# Side-chain requirements of a minibinder against a CRP-like cAMP-binding protein

The site considered here, on a CRP-like cAMP-binding protein from Nitrosomonadales, poses a problem of mixed chemistry. A long helix and its neighbouring strands and loops expose aliphatic and aromatic side chains, interspersed with polar groups and flanked by lysines and arginines. A binder has to cover the nonpolar surface while leaving the charged groups solvated or paired.

Target sequence: MLTNTSYTFQENSILGALTAAELDSLAPHLELVTLLHSEVLFEDNDMLQYVYFPVTATVSLLCCLEDGSCVEVAMVGNEGIIGISVVLGNNAKTLTQAITKIEGQAYRISVRELKNILARSGGRRAGTLKKLLLRYAQTLFVQISQATACNRRHALEQQLCTWLLSCFDRGNSSNLSITQELIAYILGVRRESITVIAKKLQEEGMINYSRGQIQLKCREKLEIHACECYSIVKNESDRWVIDAKAA

Starting minibinder, 70 residues: GEEKKREMLAVLEAAEEEWKGNGAMLFLVRFFKILVEAMGDDPEEQRIIYSLFDRLQKLMPVMEELNRNQ

The binder meets the target mainly through its second and third helices. Each step edits the running best and is compared with it, and every edited position belongs to the binder. All structures are computational predictions, and all outcomes are calculated from their interfaces rather than measured.

## 1. Q70Y

Q70Y leaves computed binding essentially unchanged. The glutamine at the binder's C-terminus forms a hydrogen bond with target R152, whereas the tyrosine rests against that arginine without the bond. One kind of contact apparently compensates for the other, and the starting design remains the running best.

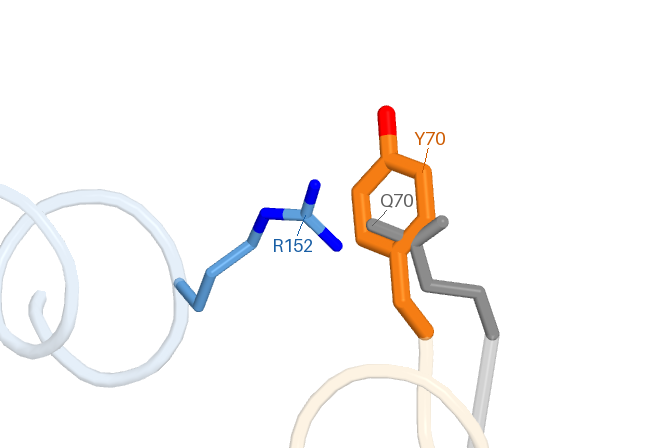
Q70Y beside target R152, with the old side chain in gray, the new one in orange and the target residue in blue. These views use one predicted model apiece and draw its polar contacts as dashes; a bond that most other predictions lack is treated as absent in the text.

## 2. R55Q

R55Q, in helix 3, ranks about level with the starting design. Both side chains lie against target F141, which suggests that this contact relies on their methylene groups and does not need a positive charge. The edit is not carried forward.

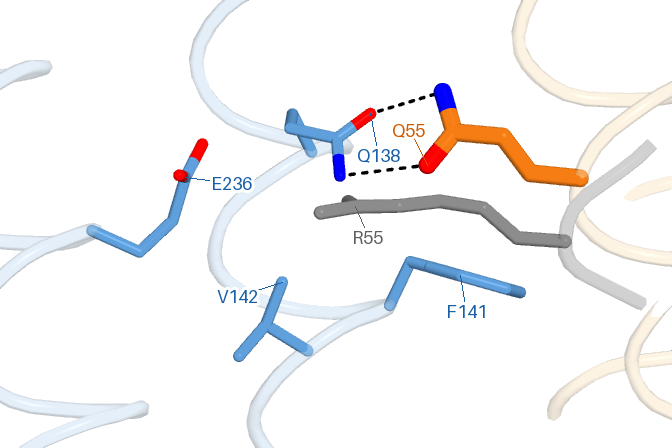
R55Q with target Q138, F141, V142 and E236.

## 3. F32I/L35E

The paired edit F32I/L35E, in helix 2, is predicted to improve binding and becomes the running best. Isoleucine keeps the phenylalanine's contact with target F141, while position 35 exchanges target A137 for L88. Nearby, binder F31 shifts from target L140 and I144 toward S85 and A137. A smaller residue at position 32 may let the helix settle differently, but this step alone cannot apportion the gain between the edits.

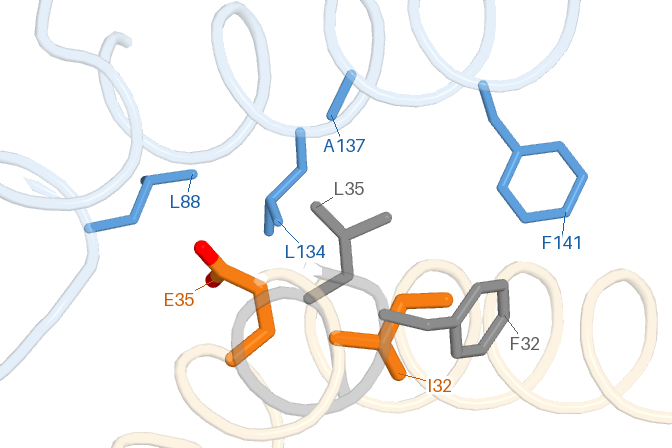
F32I/L35E with target L88, L134, A137 and F141.

## 4. L26F

With L26F, computed binding goes down. The leucine, in helix 2, only grazes target L65, and the phenylalanine finds no consistent partner on the target. The loss of so marginal a contact does not readily explain the decline. The binder keeps L26.

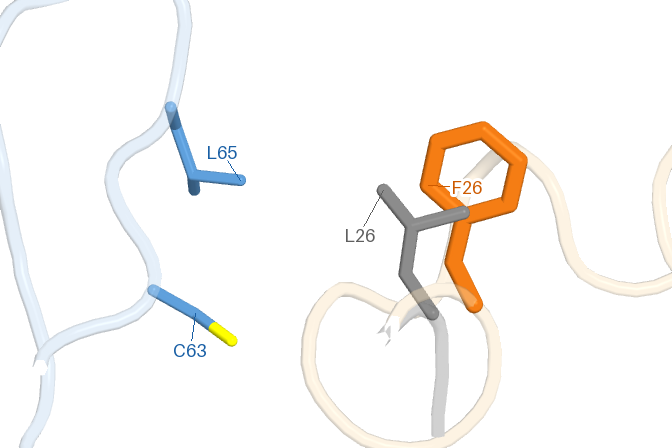
L26F near target C63 and L65.

## 5. F31W

F31W is predicted to destabilize the complex severely and is discarded. The phenylalanine projects from helix 2 among target I84, S85, L88 and A137. Tryptophan retains most of these neighbours, losing L88 and reaching L140. Since the ring remains engaged, the likely difficulty is fit: the larger indole, with its polar NH, may be poorly accommodated in this mostly nonpolar recess.

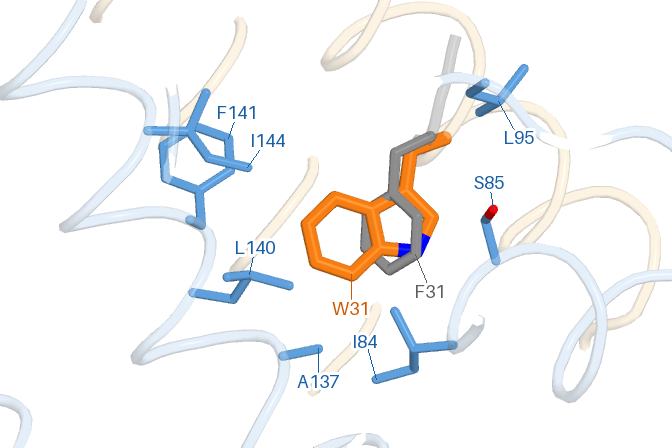
F31W among target I84, S85, L95, A137, L140, F141 and I144.

## 6. R55P

R55P ranks far worse than the running best. Proline still touches target F141, and binder S51 even gains a hydrogen bond to target Q138, so the contacts do not account for the result. Because glutamine is tolerated here, the backbone is the more plausible cause: proline lacks an amide hydrogen and tends to distort a helix. Arginine stays in place.

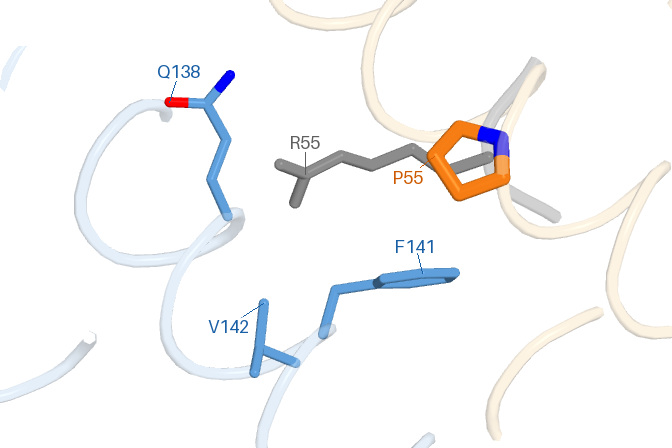
R55P with target Q138, F141 and V142.

## 7. L28Y

L28Y is expected to reduce affinity sharply and is not retained. From helix 2, the leucine spans target F141, I144 and S145. Tyrosine gives up S145, and binder R55 and L56 both lose touch with target F141, although binder F31 gains it. The bulkier ring probably disturbs the way the two helices close around this target phenylalanine.

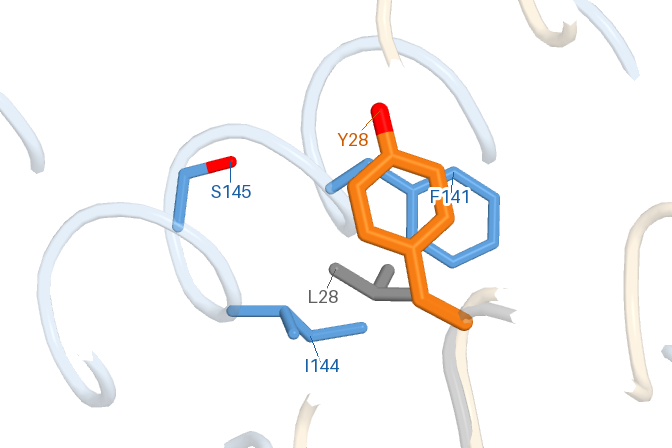
L28Y against target F141, I144 and S145.

## 8. A24K

A24K is predicted to stabilize the complex and joins the running best. The alanine in helix 2 reaches only target T148, whereas lysine also extends to V73 and A147. None of these partners is charged, so the benefit plausibly comes from the lysine's long hydrocarbon stem, which can bridge the target's strand and helix while its amino group stays in water.

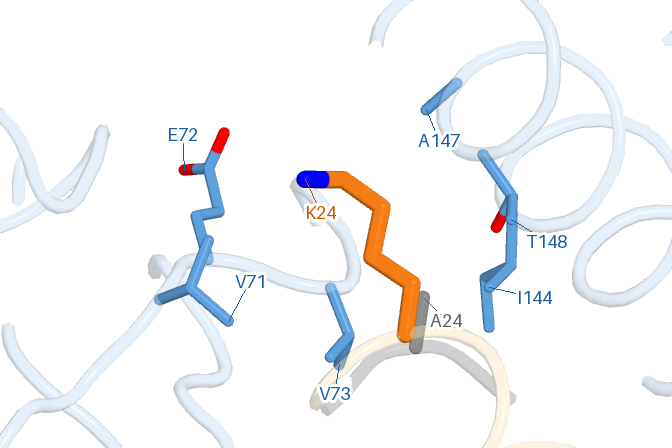
A24K with target V71, E72, V73, I144, A147 and T148.

## 9. K20V

K20V makes no appreciable difference to computed binding. In this binder loop, lysine and valine alike only brush target L65. The position seems too peripheral for the change in charge and shape to matter, and the lysine is kept.

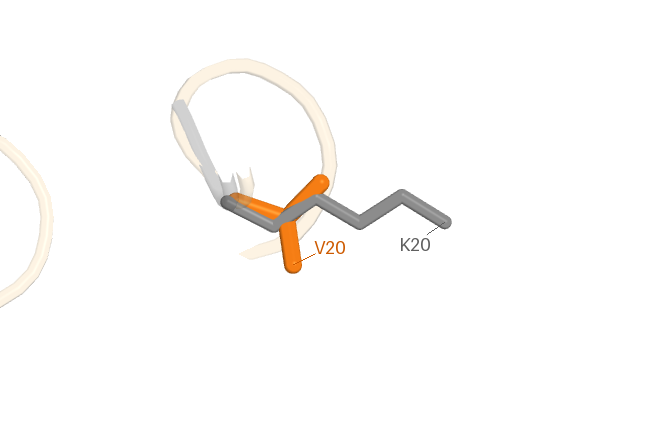
K20V, with no target residue near enough to be drawn.

## 10. G21F/L52W

Together, G21F/L52W are predicted to impair binding, and neither is adopted. The phenylalanine in the loop makes only glancing contact with target L65 and E66. In helix 3, tryptophan adds target A137 to the leucine's partners, Q138 and F141, but binder I48 loses target L134 and Q138, and binder E45 loses target K130. The indole may prop this part of the helix away from the target, although a cost of replacing the flexible glycine cannot be excluded.

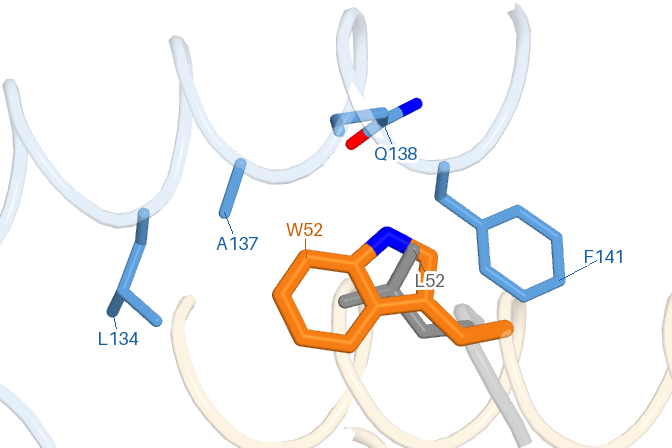
L52W with target L134, A137, Q138 and F141.

## 11. E44W

E44W neither raises nor lowers the ranking appreciably. The glutamate in helix 3 forms a salt bridge with target K131. Tryptophan instead lies across target K131, L134 and R135, and the bridge from binder D42 to that lysine also disappears. Broader surface contact seems to offset the lost charge pairing, and the running best is unchanged.

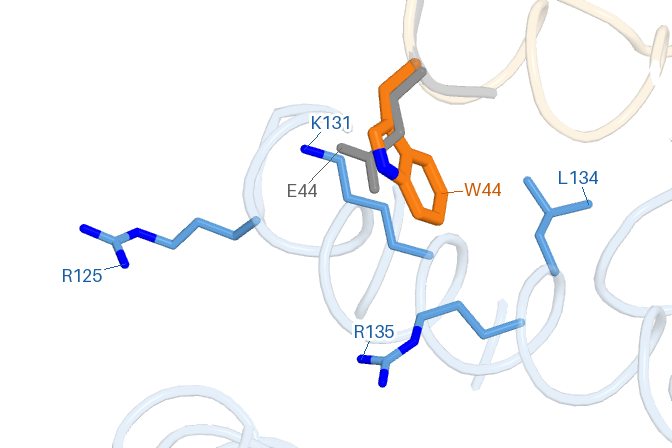
E44W with target R125, K131, L134 and R135.

## 12. A38K

A38K ranks worse and is set aside. The alanine in helix 2 sits against G89 in a target loop, while lysine contacts the adjacent N90 instead. A methyl group can approach a glycine backbone closely, and a long, charged side chain may be unable to reproduce that fit.

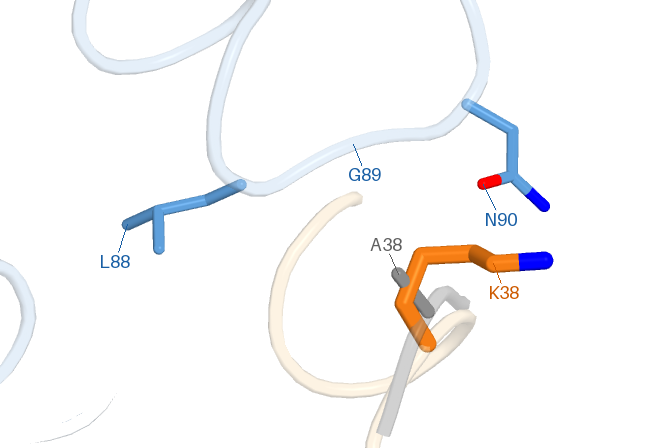
A38K beside target L88, G89 and N90.

## 13. L59I

Predicted affinity holds steady with L59I. This helix 3 position trades target S145 for F141, and binder M63 and L66 both pick up target A149. The two isomers appear to offer different but comparable packing, so leucine remains.

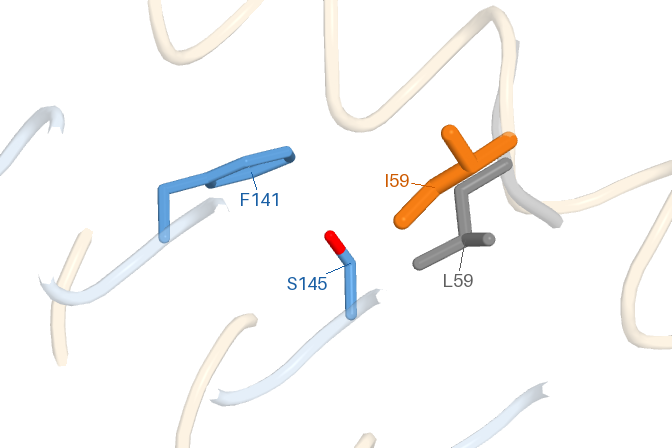
L59I with target F141 and S145.

## 14. E35L

E35L, which restores the starting residue, is expected to enhance affinity and is carried forward. Both side chains contact target L88 and L134, so the difference probably lies in their chemistry: a leucine suits these nonpolar neighbours, whereas a carboxylate between them would shed water without a compensating charge. This also suggests that the gain in step 3 comes from F32I, despite L35E.

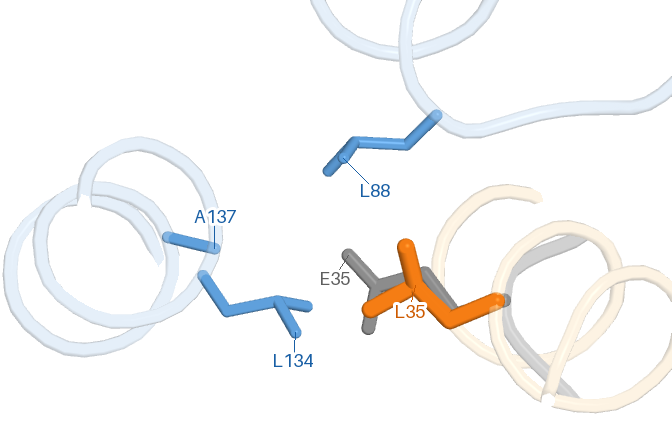
E35L with target L88, L134 and A137.

## 15. I49V

I49V ranks on a par with the running best. The isoleucine in helix 3 leans on target L134, which the shorter valine scarcely reaches. This contact apparently contributes little, perhaps because binder L35, E45 and I48 also cover that leucine. The edit is not kept.

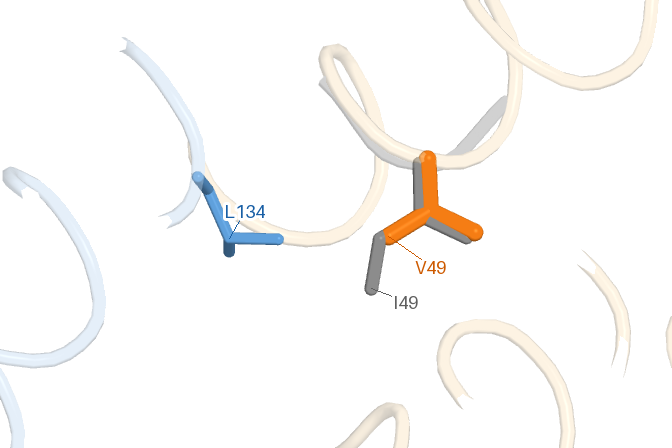
I49V near target L134.

## 16. I34V

Computed binding is much the same after I34V, in helix 2. Valine preserves the contact with target L95 and adds S85. Elsewhere, binder E37 gains a backbone hydrogen bond with target N90, while binder Q70 loses its hydrogen bond to target R152. These changes may roughly cancel, and isoleucine is retained.

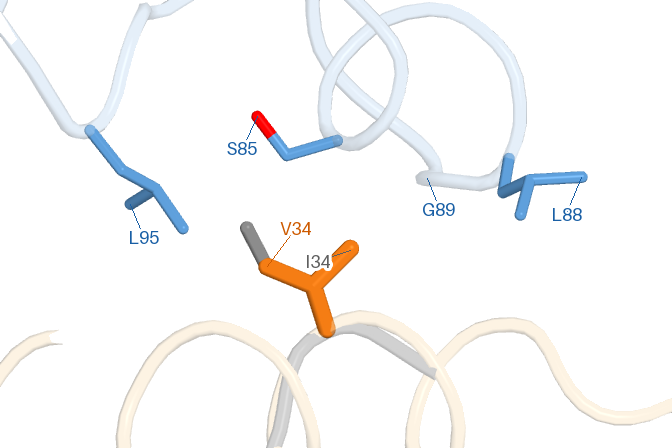
I34V with target S85, L88, G89 and L95.

## The resulting design and the demands of the site

The best design overall is the one from step 14. It differs from the start by A24K/F32I, ranks far better than it, and has a confidently predicted interface.

Final sequence: GEEKKREMLAVLEAAEEEWKGNGKMLFLVRFIKILVEAMGDDPEEQRIIYSLFDRLQKLMPVMEELNRNQ

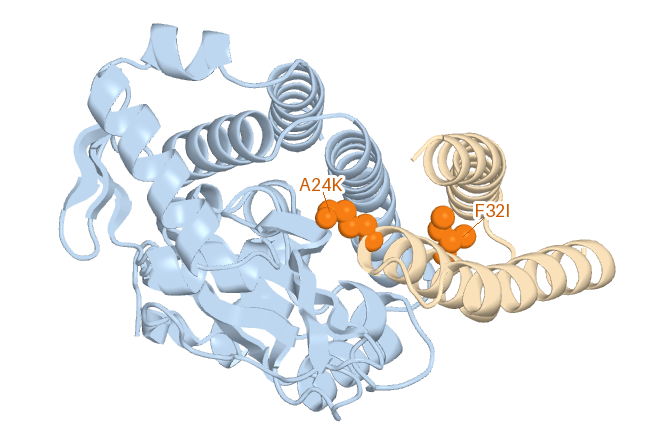
The whole final complex, with the target in pale blue, the binder in pale orange and the side chains that differ from the start as orange spheres.

The predictions favor a closely fitted nonpolar face centred on target F141, surrounded by medium-sized aliphatic residues at binder positions 28, 32, 52 and 56. Beside this cluster, binder F27 covers target V73, L95, T96 and I144, although neither position 27 nor 56 is varied here. Binder position 31 prefers phenylalanine to tryptophan against target I84, S85 and A137, and position 35 prefers leucine to glutamate between target L88 and L134.

Toward the margins, the favored size depends on the local surface. The long lysine at binder position 24 reaches target V73 and A147, whereas the small alanine at binder position 38 suits target G89. Binder D42 and E44 pair with target K131, and binder N67 and Q70 form hydrogen bonds with target R152, though aromatic residues at 44 and 70 serve about equally well. Conservative edits at binder positions 34, 49, 55 and 59 are tolerated without benefit.

The predictions argue against a charge at binder position 35, a proline within helix 3, a lysine at 38 and, for less evident reasons, a phenylalanine at 26. Within the central contact they disfavor larger aromatic rings at 28 and 31, and possibly at 52, where side chains that match the available space rank above those that add bulk.